User: The target is a protein-tyrosine-phosphatase from Gammaproteobacteria, with this sequence: MAIISLNYRRVSALFSNILICCVGNICRSPMAEALFRQQAATQLNEKTQILSAGTQGLIGHAPDPKAIALMAEHNLDISGYGGTKLNTELAHWAHIILVMETSQKQVVEQRYPTTRGKVFRLLEDERQDIPDPYRQDIEAFKSALILIEQGVEQWVGKLR

The starting design is a 65-residue minibinder: EITKYFKKVQKELEKQVKGVDKEDKEYLESPFKIGERISENSEELALEYIKFLKSFVKEVLKELQ

Co-folded model of the target and the binder:
């Protein structure tokens, strides 16, 4: 009987399983996860779950030091986050997958065809990508953060 | 319209998956509730989400075989 195993790997899905993806899961998606979780705590269903991963995620790696520093300025500690690689279990667990760029949407949907229709850009309302700040200066990270904040606010509003 | 579609499909799926426990019930309901919230804010995004929902329903029904 499949009833108990309808979720991925026997874990029952919660009402709002949100997965935020970028490439490495060390620059953009850790910041987006922290900000989303912060806003969700006060505005969304208490069972809302926020996770992040990378399409080529660096498993167990801490976020980029510039991302950690920027989140600390927002009173959010992401220094303990460990990178996660996107996989079948996470793709099935997620009810919505939020990516940074159109190319990431294409990669996710091709690797995990069952995700077609639940993958959107974080800045989907603006039809805009959030550029990768990896190996760039703090100003590149600040620019990405501004866009991330906007996308998080918009998606929290859609899901409230 | 699109909100009614999500509710209609949810109701039909629930008729076929009787006897589920609370965790499985929440798993089955969650995608439809998300779709309804999306449709309240964007018809375009809701239409895209329907693609996922059809695949979700297909997988659930396959698991019952």
């Amino acid at each position: 009987m499949a009833i108990i195993s309808l979720n991925y790997r026997r874990v029952s899905a919660l009402f709002s399983n949100i997965l935020i993806c970028c490439v490495g899961n060390i620059c953009r998606s850790p910041m987006a996860e922290a900000l989303f979780r912060q806003q969700a705590a006060t505005q969304l269903n208490e069972k809302t779950q926020i996770l992040s991963a990378g399409t080529q995620g660096l498993i167990g790696h801490a976020p980029d030091p510039k991302a950690i520093a920027l989140m600390a300025e927002h009173n959010l500690d992401i220094s303990g986050y460990g990178g996660t690689k996107l996989n079948t279990e996470l793709a099935h667990w997620a009810h919505i997958i939020l990516v940074m760029e159109t190319s990431q949407k294409q990669v996710v949907e091709q690797r995990y065809p069952t995700t077609r229709g639940k993958v959107f850009r974080l800045l989907e309302d603006e039809r805009q990508d959030i550029p990768d700040p990896y190996r760039q200066d703090i100003e590149a990270f600040k620019s990405a953060l501004i866009l991330i904040e906007q996308g998080v606010e918009q998606w929290v509003g859609k899901l409230r | 319209e699109i909100t009614k579609y999500f509710k209609k499909v949810q109701k039909e799926l629930e008729k076929q998956v009787k006897g589920v426990d609370k965790e499985d019930k929440e798993y089955l309901e969650s995608p439809f509730k998300i779709g309804e919230r999306i449709s309240e804010n964007s018809e375009e995004l809701a239409l895209e989400y329907i693609k996922f929902l059809k695949s979700f329903v297909k997988e659930v029904l396959k698991e019952l075989q």

How does it sit on the target?

Advisor: It uses its second and third helices. On helix 2, binder Y27 rests against target L6, E26 and S30 against target F15, and I34 against target H95 and I96. On helix 3, binder L45, E48, Y49 and F52 cover a patch that includes target G117, K118, F120 and W155. All structures and binding effects described here are computed, not measured.

User: What happens with the binder replacements D24→K, E48→V and E63→A?

Advisor: D24 touches target I3 and hydrogen-bonds to the I4 backbone. E48 lies against target G117 and F120, near the like-charged E109, and E63 meets target L6. The mutant is far inferior by the score, so the starting design remains the parent sequence, the one on which mutants are built. No reliable pose emerges, and the effects of removing these three acids cannot be separated.

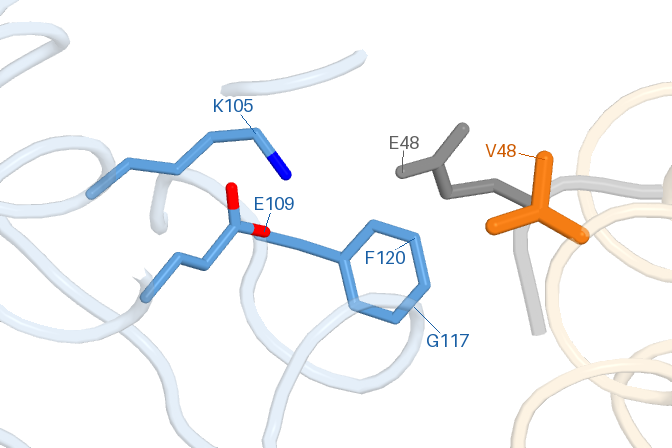
E48→V overlaid on the parent pose, with the old side chain gray, the new one orange, and target K105, E109, G117 and F120 blue. In every panel, a dashed line is a polar contact in that particular model; only those that persist from model to model count as bonds in the text.

User: What about D21→V, Y49→Q and E63→Y?

Advisor: Loop residue D21 grazes target I4, and E63 touches target L6. Y49 lies against target K118 and F120, with a backbone hydrogen bond to G117. Computed binding goes down sharply, and the model cannot place the binder with confidence. Losing the ring at 49 may matter, but the other replacements could also contribute.

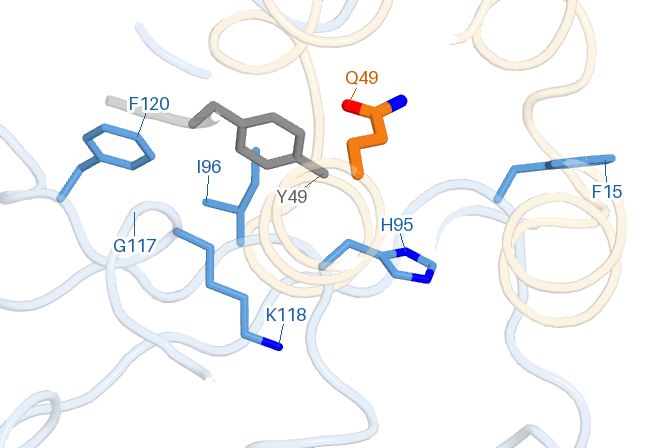
Y49→Q overlaid on the parent pose, near target H95, I96, K118 and F120.

User: And Y49→S alone?

Advisor: This removes the helix 3 ring that covers target K118 and F120. The result is a large predicted loss, with no dependable pose. Serine can still form backbone hydrogen bonds, so the missing ingredient is probably tyrosine's broad packing surface.

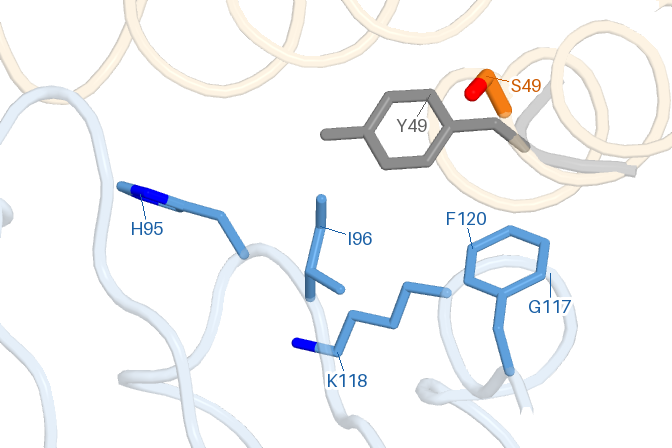
Y49→S overlaid on the parent pose, beside target G117, K118 and F120.

User: What does F52→Q do?

Advisor: F52, a turn further along helix 3, rests on target G117 and K118 and shares a backbone hydrogen bond with R116. The mutant is much less likely to bind, by the model, and its placement is uncertain. Glycine leaves the target backbone exposed, which plausibly suits a flat ring better than a flexible, polar amide.

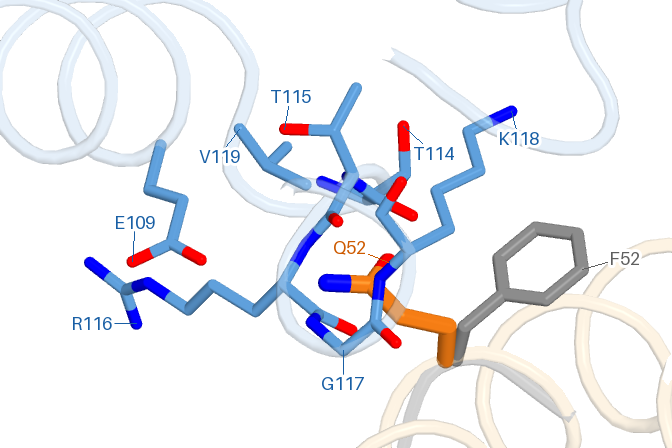
F52→Q overlaid on the parent pose, near target R116, G117 and K118.

User: How do V20→A, D21→E and Y27→M fare together?

Advisor: Loop residues V20 and D21 only brush target I3 and I4, respectively, while Y27 leans on target L6. Predicted binding is far weaker, with no trustworthy pose. Y27 has the most substantial contact of the three, making its ring a suspect, though this mutant does not isolate it.

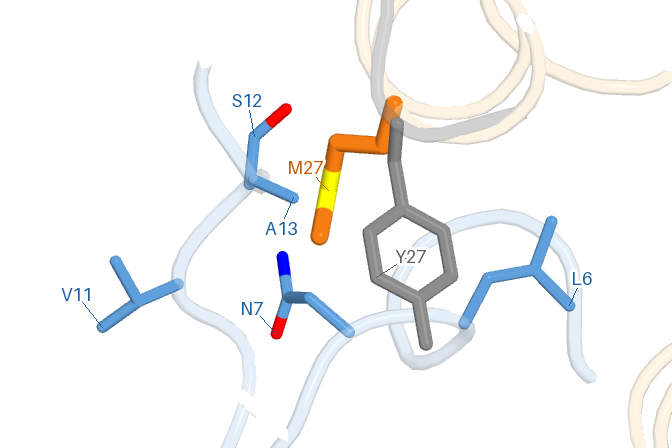
Y27→M overlaid on the parent pose, near target L6, N7, V11 and S12.

User: What about E29→V?

Advisor: E29, in helix 2, has no consistent contact with the target. Computed binding drops steeply, and no clear pose remains. The contacts do not explain this, although valine's branched side chain is less favorable in a helix and might unsettle the binder itself.

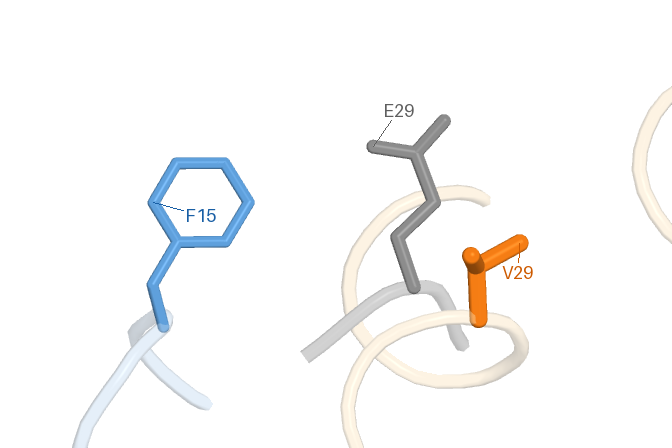
E29→V overlaid on the parent pose, with target F15.

User: And I34→H?

Advisor: I34 reaches from helix 2 to target H95 and I96. This mutant is far inferior by the score and cannot be placed reliably. A polar imidazole is probably a poor substitute for an aliphatic side chain against the nonpolar target I96.

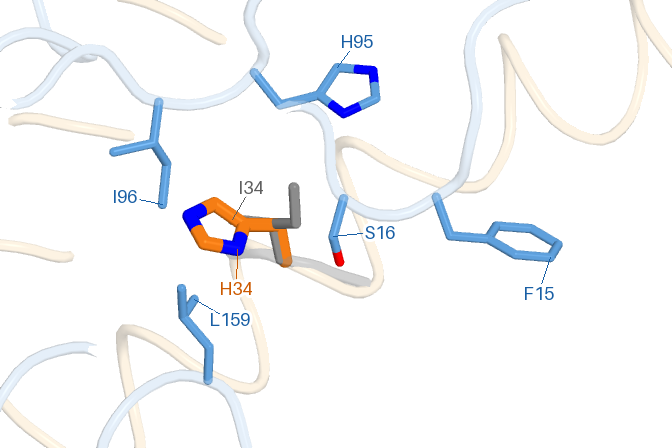
I34→H overlaid on the parent pose, near target S16, H95 and I96.

User: What comes of E26→F, E48→F and Y49→L?

Advisor: E26 touches target F15 and forms a salt bridge with K47. E48 and Y49 together cover target G117, K118 and F120. There is a large predicted loss, without a credible pose, so the parent sequence is still the starting design. The result fits a need for tyrosine at 49, though losing either acid could also count.

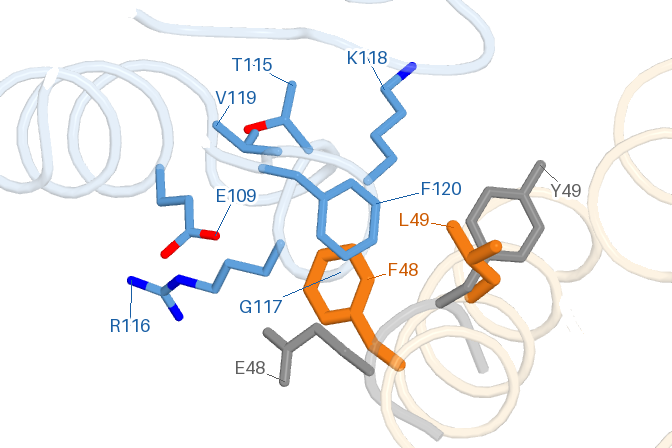
E48→F and Y49→L overlaid on the parent pose, near target E109, G117, K118 and F120.

User: What does E44→R do?

Advisor: E44, early in helix 3, forms a salt bridge with target R127. Predicted binding is stronger, and this mutant becomes the parent sequence. R44 lies against target E124, forming a salt bridge with its side chain and a hydrogen bond to its backbone. That double attachment seems to outweigh resting beside the positive target R127. Elsewhere, binder E48 is no longer close to target E109, and binder E26 loses its contacts with target F15 and K47.

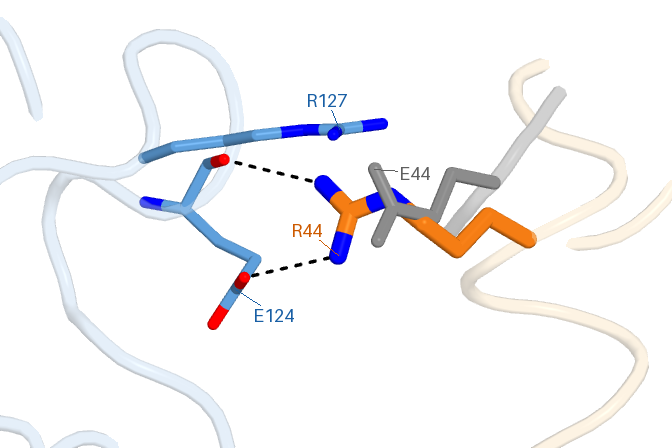
E44→R beside target E124 and R127.

User: What about F52→D?

Advisor: In the parent sequence, F52 still covers target G117 and K118. The mutant is much less likely to bind, by the model, and has no convincing pose. As with glutamine, a polar side chain apparently cannot stand in for the ring against this loop.

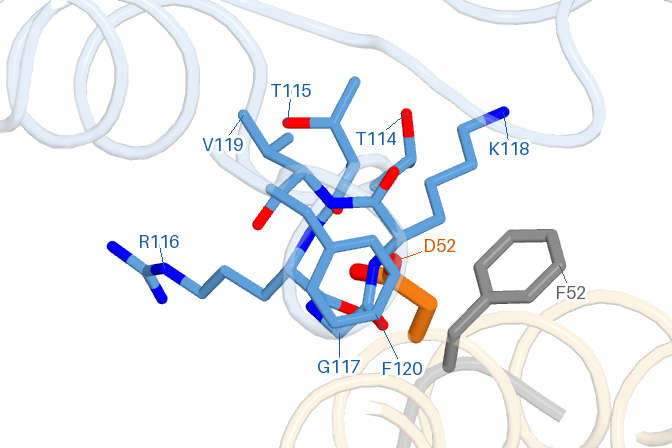
F52→D overlaid on the parent pose, near target R116, G117 and K118.

User: And S30→W, L45→I and F56→E?

Advisor: S30 hydrogen-bonds to the backbone of target F15. L45 sits among target F120, E124, W155 and K158, while F56 has no regular partner on the target. The mutant is far superior by the score and becomes the parent sequence, retaining R44.

W30 gives up the hydrogen bond and spreads across target A13, F15, S16, E46 and H95. I45 keeps leucine's neighbors, and E56 makes no lasting contact. The indole's wide footprint is the likeliest explanation, but no replacement can be credited individually.

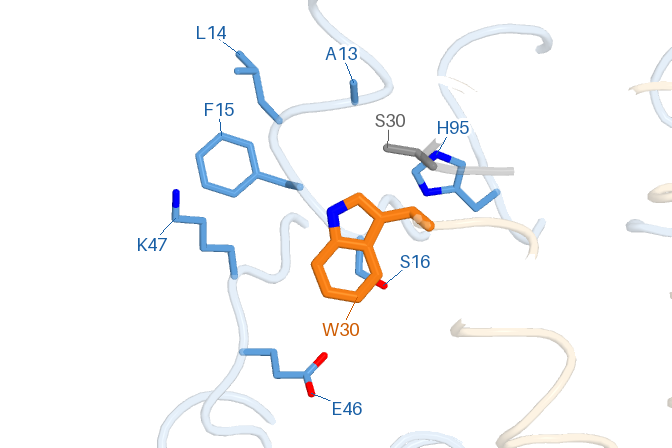
S30→W among target A13, F15, S16, E46 and H95.

User: What happens with Y27→F, W30→S and E40→L?

Advisor: Y27 now lies against target Y8, R9 and S12, W30 covers the patch around target F15, and E40 has no persistent target contact. Computed binding goes down a long way. The binder shifts, bringing F27 to target H95, while S30 only skims target L14, F15 and H95 and L40 finds no partner. Binder D24 and E63 lose their salt bridges to target R9, and I45 leaves target K158. Removing the indole may allow the shift, but any of the three could contribute.

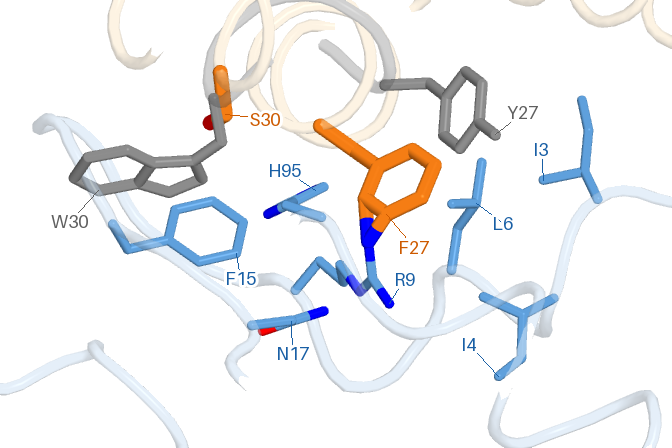
W30→S and Y27→F, with target L6, R9, F15 and H95.

User: How about Y27→F and W30→S with I38→L?

Advisor: Besides the rings facing target R9 and F15, this changes I38, which joins helix 2 to target W155 and L159. Predicted binding is much weaker than for the parent sequence, and the pose is unresolved. Altered packing along helix 2 is a plausible cause, but leucine's share is unknown.

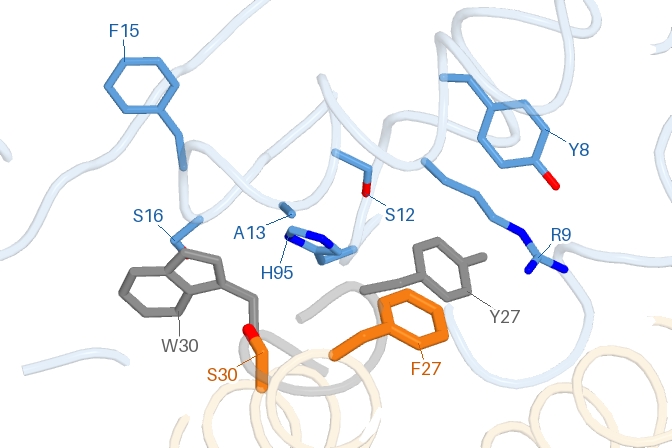
Y27→F and W30→S overlaid on the parent pose, near target Y8, R9, S12, F15 and H95.

User: What does E40→L do alone?

Advisor: E40 sits late in helix 2 without a stable target contact. The replacement brings a large predicted loss. L40 does not engage the target either, so the contacts offer no explanation. The glutamate may help the binder's own structure or charge balance.

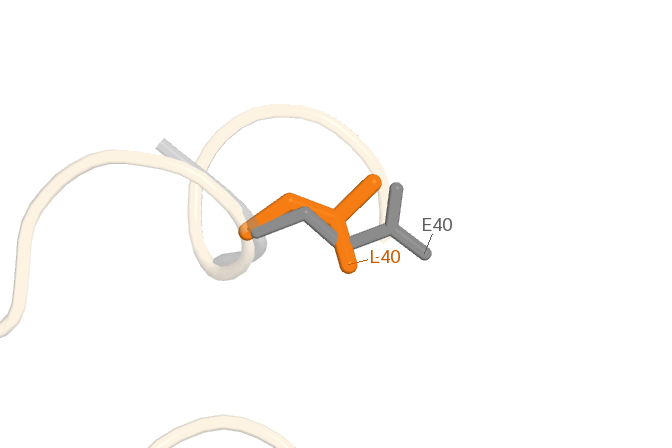
E40→L, with no target residue close enough to be drawn.

User: And Y27→F alone?

Advisor: This removes just the hydroxyl from the ring lying against target Y8, R9 and S12. The mutant is far inferior by the score, with no reliable placement. The hydroxyl may suit these polar neighbors, although no specific hydrogen bond is identified. This replacement could by itself account for the predicted losses of both combinations containing it.

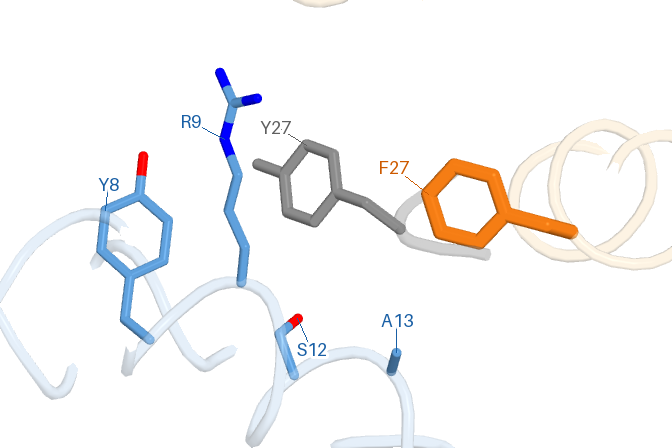
Y27→F overlaid on the parent pose, beside target Y8, R9, S12 and A13.

User: What about W30→S, R37→N and E59→F?

Advisor: W30 spans the patch around target F15 and H95, R37 forms a salt bridge with target E46, and E59 in helix 3 has no consistent target contact. Computed binding falls sharply, so the parent sequence stays. S30 hydrogen-bonds to the backbone of target F15 and N37 to that of target L159, while F59 touches target M1.

Binder N41 gains a hydrogen bond to the target K158 backbone, and Y49 trades target F120 for I96. Binder Y27 loses target Y8, and E63 its bridge to target R9. The new contacts apparently cannot make up for the lost packing and charge pairs, though the replacements' separate effects are unknown.

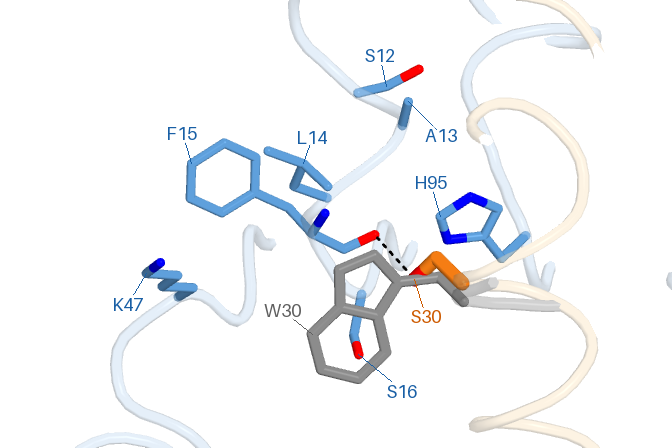
W30→S near target A13, F15, S16 and H95.

User: Which design is best overall?

Advisor: The one carrying E44→R, S30→W, L45→I and F56→E, which has a confidently modelled interface and far stronger predicted binding than the start. Its sequence is: EITKYFKKVQKELEKQVKGVDKEDKEYLEWPFKIGERISENSERIALEYIKFLKSEVKEVLKELQ

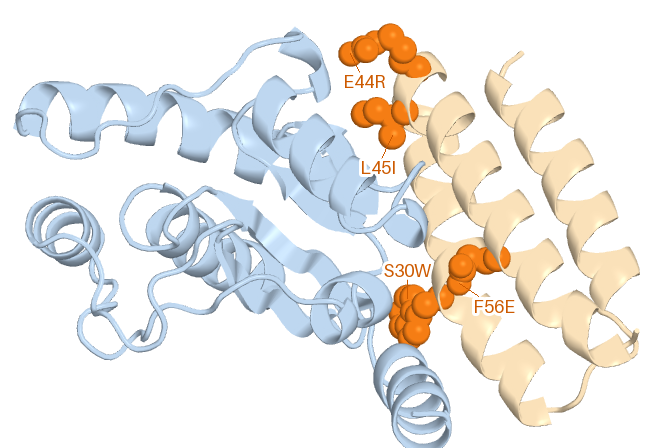
The whole final complex, with the target pale blue, the binder pale orange, and side chains that differ from the start as orange spheres.

User: What does this target want from a binder?

Advisor: The predictions favor two helices presenting rings and aliphatic side chains. Single replacements support tyrosine at binder position 27 against target Y8, R9 and S12, isoleucine at 34 against target H95 and I96, and aromatic residues at 49 and 52 over target G117, K118 and F120. They also favor arginine over glutamate at 44, facing target E124.

Tryptophan at 30, over target F15 and H95, belongs to the best design, though its evidence comes only from combinations. In that design, binder I38 and I45 pack around target W155, binder D24 and E63 pair with target R9, and binder R37 pairs with target E46.

The predictions disfavor polar substitutes at 34, 49 and 52, and removing the hydroxyl at 27. They also disfavor valine at 29 and leucine at 40, so a binder glutamate without a target contact is not necessarily free to change.